Designing a minibinder against RimP

The target is ribosome maturation factor RimP from Chitinophagaceae.

Target sequence: MTIEEQLQRIEALTNGMLSNEPEYFLVSLRIKPTNNVKVYLDGDNGLSIEKCVYFNRKLYKLIDENGFFPPGEFSLEVSSPGVEEPLKMHRQYSKNIGRLVEVIFTDGTKKEGKLVQATDQDIIIEEMTGKGKKAVTQKVIIPFNNIKTTTVQIQF

Starting binder: MPQEVIDTLYGGIQFMEDNPNIDLLEEGLELSDKLMRLFKKHGVSEKDQDKVMDYFLSKLKELSQ

Computed backbone of the complex, before any changes:
């Protein structure tokens, strides 16, 4: 079984597991040497530590039962993405409405603004240009097809 | 319930309570792994496994707030 087949099958198991937990979703999945499976999940209201451990146990049993690896010859880590990780899923945009984001466009340019809306086709950010009294806030509609990455920004 | 499971559960929780600066997710995953191995070793029923895990997860929730 190839790595790509293992990824696809583990992804299917993960989504099957989450089918009864509709507020949670798979963000990404990786297999590192030696059979180190890393699963990144998120939730509409976040992902708590106890939920990570809960999902880890359920998914471990599913992977082990399906025999994708020799018995006991894999490890599994379930966690949420860090704040600096790019947003990959539409549902991640929805949970970050109201936060400052940086959007890198497919042409390499970038804009920064408060995320105010996310639809199936685009996002809307409030971009501030200028400084002091002359700062201007405007809404910028950005189609997903124009987005290379979106990253939540920490304001100090 | 096998004494080894009980000792591992309570010992693991006590360690996390006594060490508030640790990576709670990492320690929680380690304890979960140890418990799963003991469940298999002692042939612990799914019903009894769920009881242990429900208690463990409720304690993790308390420690993470």
């Amino acid at each position: 079984m190839t790595i790509e087949e293992q990824l696809q099958r583990i992804e299917a198991l993960t989504n099957g597991m989450l089918s009864n937990e509709p507020e949670y979703f798979l963000v990404s999945l990786r297999i590192k040497p030696t059979n180190n499976v890393k699963v990144y999940l998120d939730g509409d209201n976040g992902l708590s530590i106890e939920k990570c451990v809960y999902f880890n146990r359920k998914l471990y049993k599913l992977i082990d039962e399906n025999g994708f690896f020799p018995p006991g010859e894999f490890s599994l880590e379930v966690s949420s993405p860090g704040v600096e990780e790019p947003l990959k899923m539409h549902r991640q945009y929805s949970k970050n409405i109201g936060r400052l984001v940086e959007v890198i466009f497919t042409d390499g340019t970038k804009k920064e603004g408060k995320l105010v809306q996310a639809t199936d086709q685009d996002i809307i950010i409030e971009e501030m240009t200028g400084k002091g009294k002359k700062a201007v806030t405007q809404k910028v509609i950005i189609p997903f097809n124009n987005i290379k990455t979106t990253t939540v920004q920490i304001q100090f | 319930m096998p004494q080894e499971v009980i000792d591992t559960l309570y010992g693991g929780i006590q360690f996390m309570e006594d060490n508030p600066n640790i990576d709670l997710l990492e320690e929680g995953l380690e304890l979960s792994d140890k418990l799963m191995r003991l469940f298999k070793k002692h042939g612990v029923s799914e019903k009894d496994q769920d009881k242990v895990m429900d208690y463990f997860l409720s304690k993790l929730k308390e420690l993470s707030q």

All structures and binding changes here are a computer model's predictions, not measurements.

What does M53F do in the binder's third helix? The modelled interaction gets much stronger, making this the running best. Phe53 rests against the target's Arg57, as methionine did, and binder Glu46 gains a salt bridge to that arginine. An aromatic ring may offer arginine a better surface to lie on.

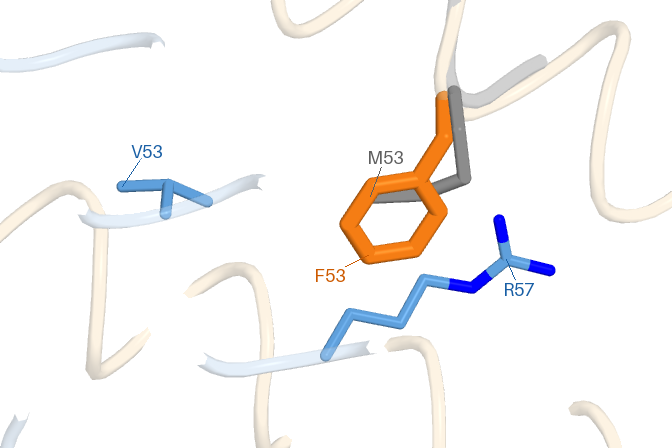
M53F beside target Val53 and Arg57, with the old side chain gray, the new one orange and target residues blue. Each close-up shows one of several predicted models, with close polar atoms joined by dashes; the text counts only contacts that most of the models share.

How does I6L/G11S/L29N fare? It comes out ahead in the prediction and becomes the running best. Binder positions 6 and 11 make no lasting target contact. In the second helix, Leu29 lay against target Val53 and Asn56, whereas Asn29 meets Glu77 and hydrogen-bonds to Asn56 and the Val78 backbone. Binder Ser32 and Asp33 also bond to Asn56. This network is a plausible cause, though no swap is isolated.

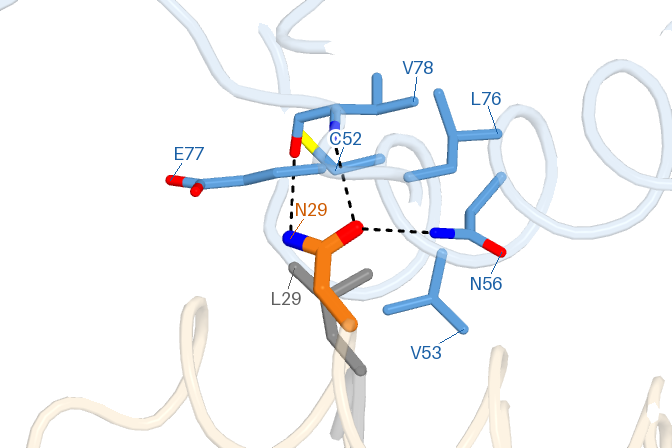
L29N with target Val53, Asn56, Glu77 and Val78.

What about N29F? It is computed to be strongly unfavorable and is dropped. The ring touches target Cys52, Val53, Asn56 and Val78 but cannot make asparagine's hydrogen bonds. Binder Ser32 also loses Asn56, and Leu25 loses Ser79. Added nonpolar contact seems a poor replacement for the polar network.

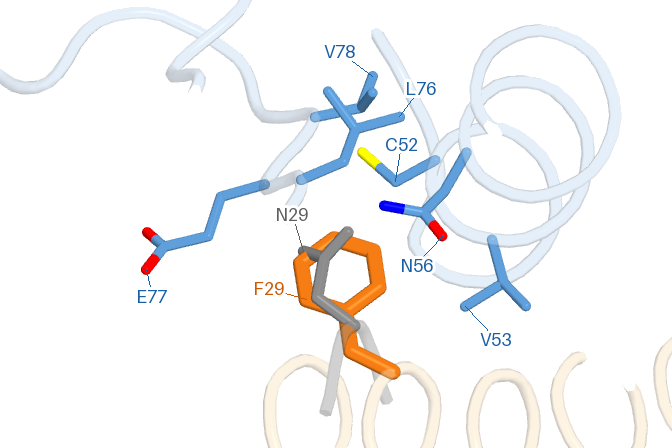
N29F with target Cys52, Val53, Asn56 and Val78.

How does D33V/K40Q/F56V compare? It falls far behind in the prediction and is discarded. The binder sits differently, with Val33 against target Glu77. Gln40 gives up lysine's salt bridge to target Asp64 and takes over Asp33's former contacts with Asn56, Tyr60 and Leu76. Binder Val56 loses the hold phenylalanine had on target Val53. Any of these swaps could contribute.

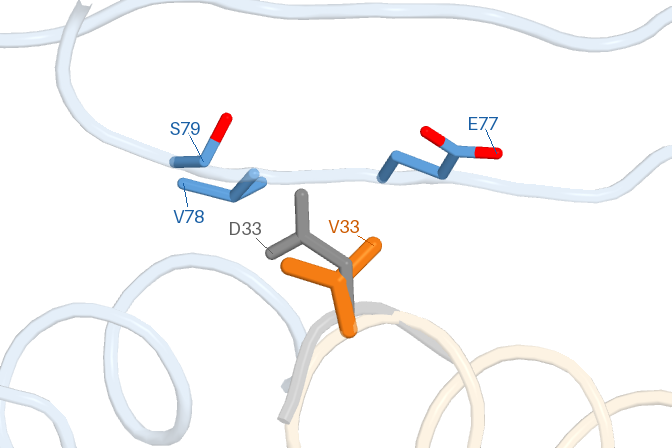
D33V near target Glu77, Val78 and Ser79, with the old binder laid onto the new pose.

What happens with Q49N/L57F/L60Y, all in the third helix? The modelled interaction gets much weaker, so none is kept. Binder Gln49 had bonded to target Arg57, while Leu57 and Leu60 together covered Ile49, Glu50, Val53 and Tyr54. The variant cannot be placed reliably, so crowding by the larger rings is only a guess.

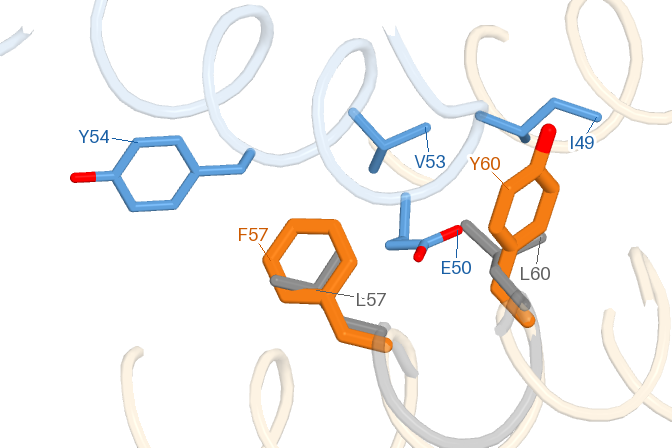
L57F/L60Y near target Ile49, Glu50, Val53 and Tyr54, with the variant laid onto the earlier design's pose.

And F53P? It is computed to be highly unfavorable, and binder Phe53 stays. Again the model finds no convincing placement. Proline removes the ring that lay against target Arg57, and since it cannot donate a backbone hydrogen bond, it probably disturbs the helix too.

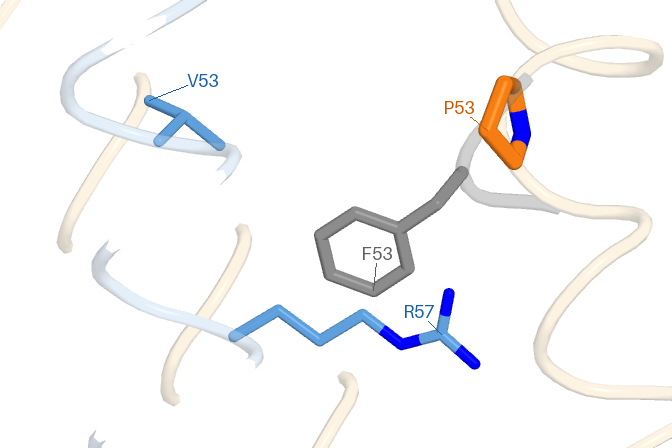
F53P near target Val53 and Arg57, with the variant laid onto the earlier design's pose.

What does F56I do in the same helix? The modelled interaction gets weaker, and the swap is set aside. Binder Phe56 sits against target Val53, which isoleucine only grazes. The replacement is still hydrophobic but seems to lack the reach.

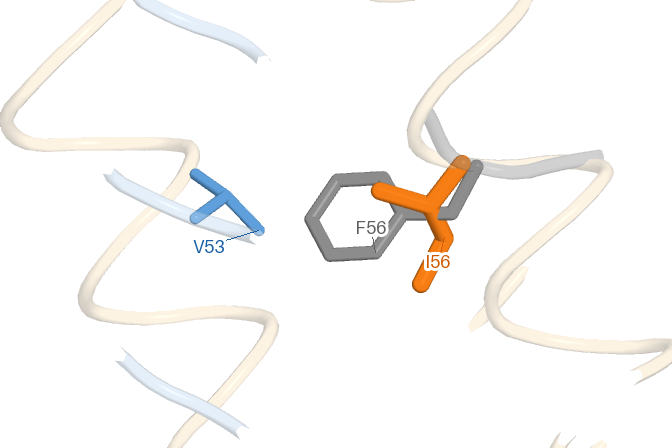
F56I with target Val53.

How does D33N fare in the second helix? It comes out ahead in the prediction and joins the running best. Like aspartate, Asn33 touches target Tyr60 and Leu76 and hydrogen-bonds to Asn56 and the Leu76 backbone, so the contacts alone don't explain the gain. A neutral amide may be easier to bury than a charge, and it can donate hydrogen bonds as well as accept them.

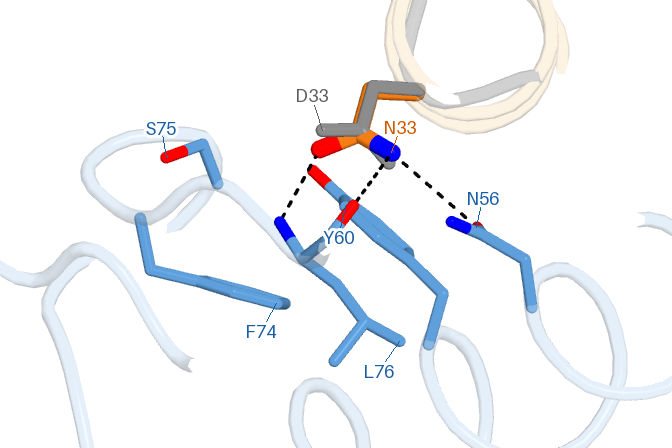
D33N with target Asn56, Tyr60 and Leu76.

What about K61R, near the binder's end? The modelled interaction is essentially unchanged, and lysine stays. Arginine keeps the contact with target Glu50 and adds a salt bridge to it. Water competes for charges at an interface's edge, which may be why the bridge adds little.

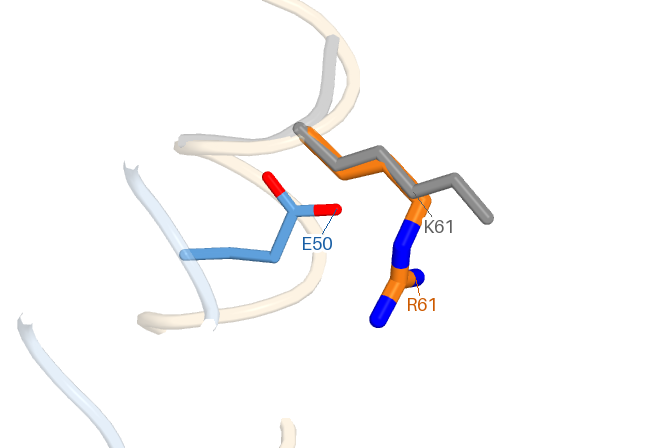
K61R with target Glu50.

Where does N29M land? Far behind in the prediction, so it is dropped. Methionine spreads over target Cys52, Val53, Asn56, Glu77 and Val78, but position 29's hydrogen bonds vanish, as does the bond from binder Asn33 to target Asn56. As with phenylalanine, touching more residues apparently cannot make up for them.

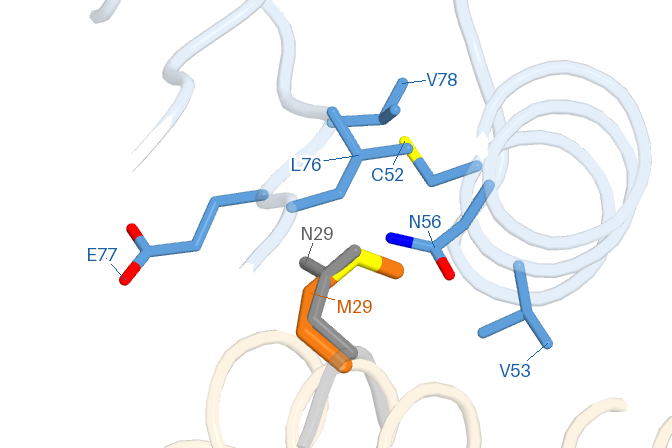
N29M with target Cys52, Val53, Asn56, Glu77 and Val78.

What does E46Y change? Very little in the prediction, and it is not adopted. Binder Glu46 formed salt bridges with target Arg57 and Lys61, while tyrosine simply leans on that lysine. Binder Gln49 also loses its bond to Arg57, and Leu60 its contact with Ile49. The bridges look dispensable, at least with a ring in their place.

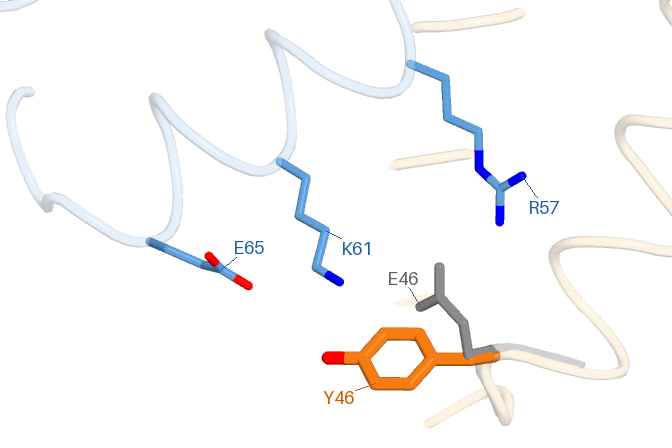
E46Y with target Arg57 and Lys61.

How about G28D in the second helix? The modelled interaction gets much weaker, so glycine remains. Gly28 just brushes target Val53, whereas aspartate presses against both Ile49 and Val53. Binder Ser32 loses target Asn56, and Gln49 its bond to Arg57. Putting a charge against hydrophobic side chains is the likely cost.

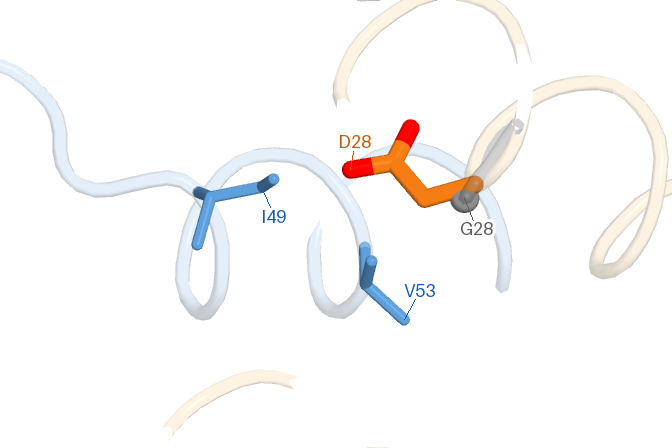
G28D with target Ile49 and Val53.

What comes of M36F/R37N/F53Y? The prediction is about level, and the running best stands. Binder position 36 keeps target Tyr60 and Lys61 but trades Arg57 for Asp64. Asn37 retains arginine's hydrogen bond to Tyr60 but not the one to the Phe74 backbone. Binder Tyr53 still lies against Arg57, though Gln49's bond there goes. Gains and losses could be cancelling.

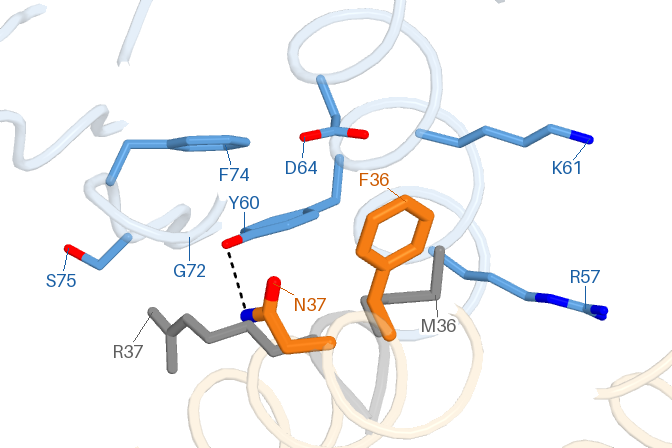
M36F/R37N with target Arg57, Tyr60, Lys61, Asp64 and Phe74.

How does G28A/M36A/L60E compare? It is computed to be unfavorable and is left behind. Binder Ala28 only skims target Ile49 and Val53. Ala36 keeps Tyr60 but loses Arg57 and Lys61, and binder Glu60 keeps Ile49 but loses Glu50 and Val53. New hydrogen bonds form elsewhere, yet the reduced hydrophobic cover, or the acid placed near target Glu50, may outweigh them.

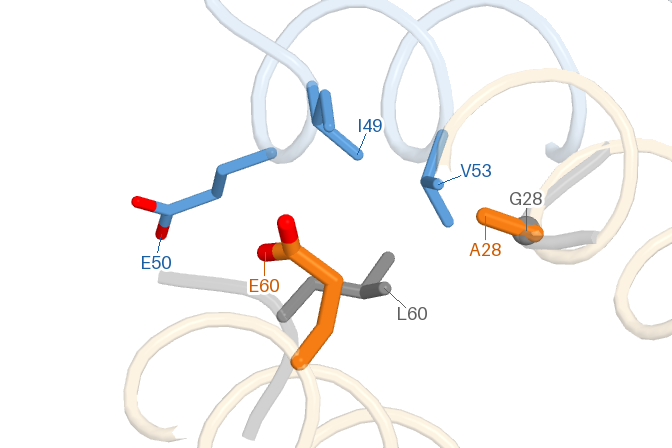
L60E/G28A with target Ile49, Glu50 and Val53.

And E17A/G28A/K47E? The modelled interaction holds roughly steady, and nothing is carried forward. Binder positions 17 and 47 have no persistent target contact, and Ala28 again lightly touches target Ile49 and Val53. A methyl group seems tolerable here, which points to the other two swaps as the previous trial's likelier problem.

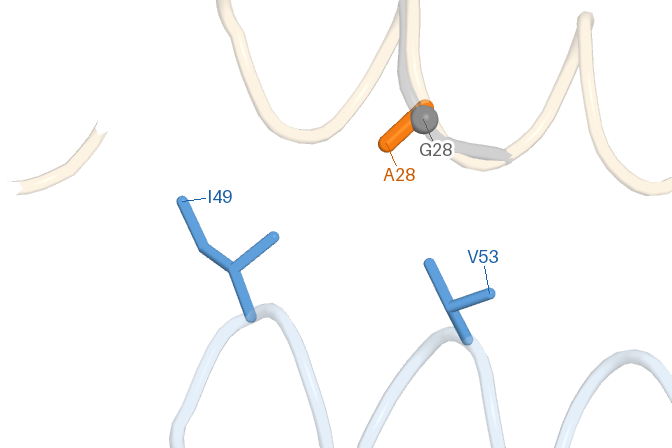
G28A with target Ile49 and Val53.

What does N29T/R37I/E46W do? It comes out well behind in the prediction and is discarded. Binder Thr29 touches target Asn56 without asparagine's hydrogen bonds. Ile37 loses the bonds to target Tyr60 and the Phe74 backbone, and Trp46 replaces the salt bridges to Arg57 and Lys61 with packing. The position 29 loss echoes earlier trials, but its share cannot be separated.

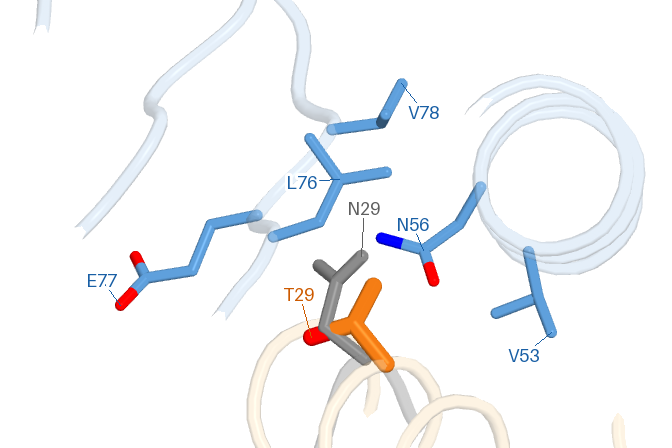
N29T with target Val53, Asn56, Glu77 and Val78.

What about F56Q? The modelled interaction weakens, and phenylalanine stays. Glutamine scarcely reaches target Val53, binder Leu60 loses target Ile49 and Glu50, and Ser32 no longer rests against Asn56. A flexible polar side chain probably supports this hydrophobic patch less well.

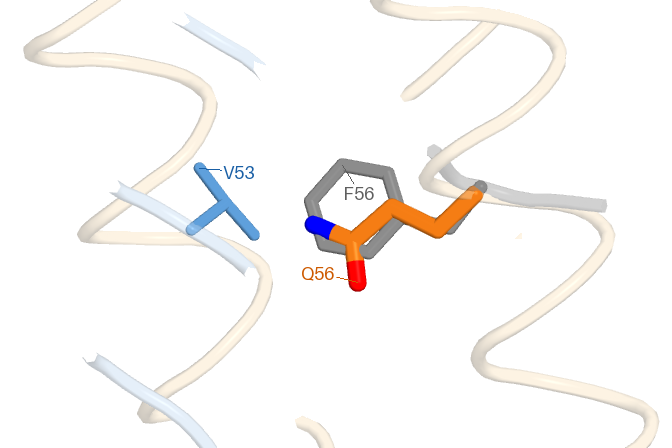
F56Q with target Val53.

How does F56I fare now that the binder carries Asn33? It is computed to be about neutral and is not kept. Isoleucine again makes only glancing contact with target Val53, but binder Phe53 now reaches that valine too. This may compensate, though the difference from the earlier result could also be prediction noise.

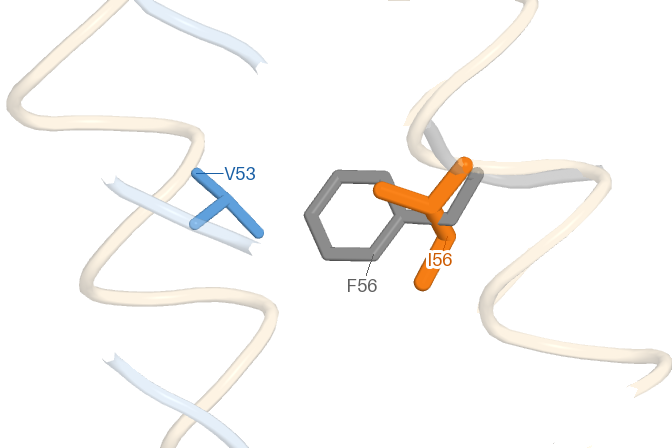
F56I with target Val53.

The best design overall carries I6L/G11S/L29N/D33N/M53F. Its interface is confidently modelled, and its predicted interaction is much stronger than the starting binder's.

Final binder: MPQEVLDTLYSGIQFMEDNPNIDLLEEGNELSNKLMRLFKKHGVSEKDQDKVFDYFLSKLKELSQ

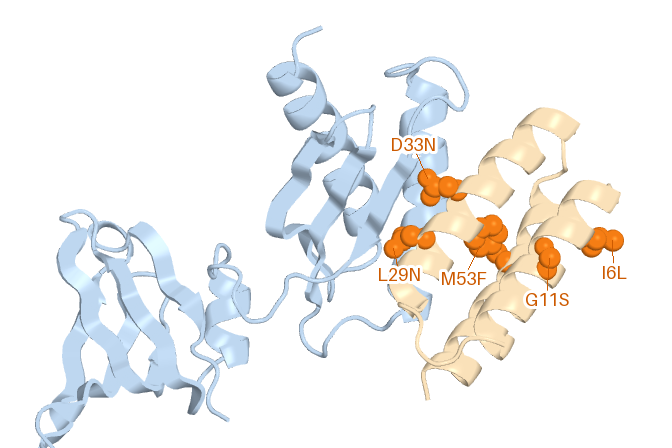
The final complex, with the target pale blue, the binder pale orange and side chains that differ from the start as orange spheres.

Against RimP, the predictions favor a polar network beside a hydrophobic patch. Binder Asn29, Ser32 and Asn33 hydrogen-bond to target Asn56, and the two asparagines also bond to the strand backbone at Val78 and Leu76. Position 29 does much better with asparagine than with phenylalanine or methionine, and position 33 prefers the amide to the acid.

The hydrophobic patch centers on target Ile49 and Val53, covered by binder Leu24, Leu25, Phe56, Leu57 and Leu60. Position 56 favors phenylalanine over glutamine, with mixed results for isoleucine, and position 28 appears to suit glycine or alanine. Target Arg57 is best met by an aromatic ring at binder position 53, with Met36 and Asp50 alongside. Changing the salt bridges at binder positions 46 and 61 makes little predicted difference. The clearest things to avoid are a large nonpolar side chain at 29, aspartate at 28 and proline at 53.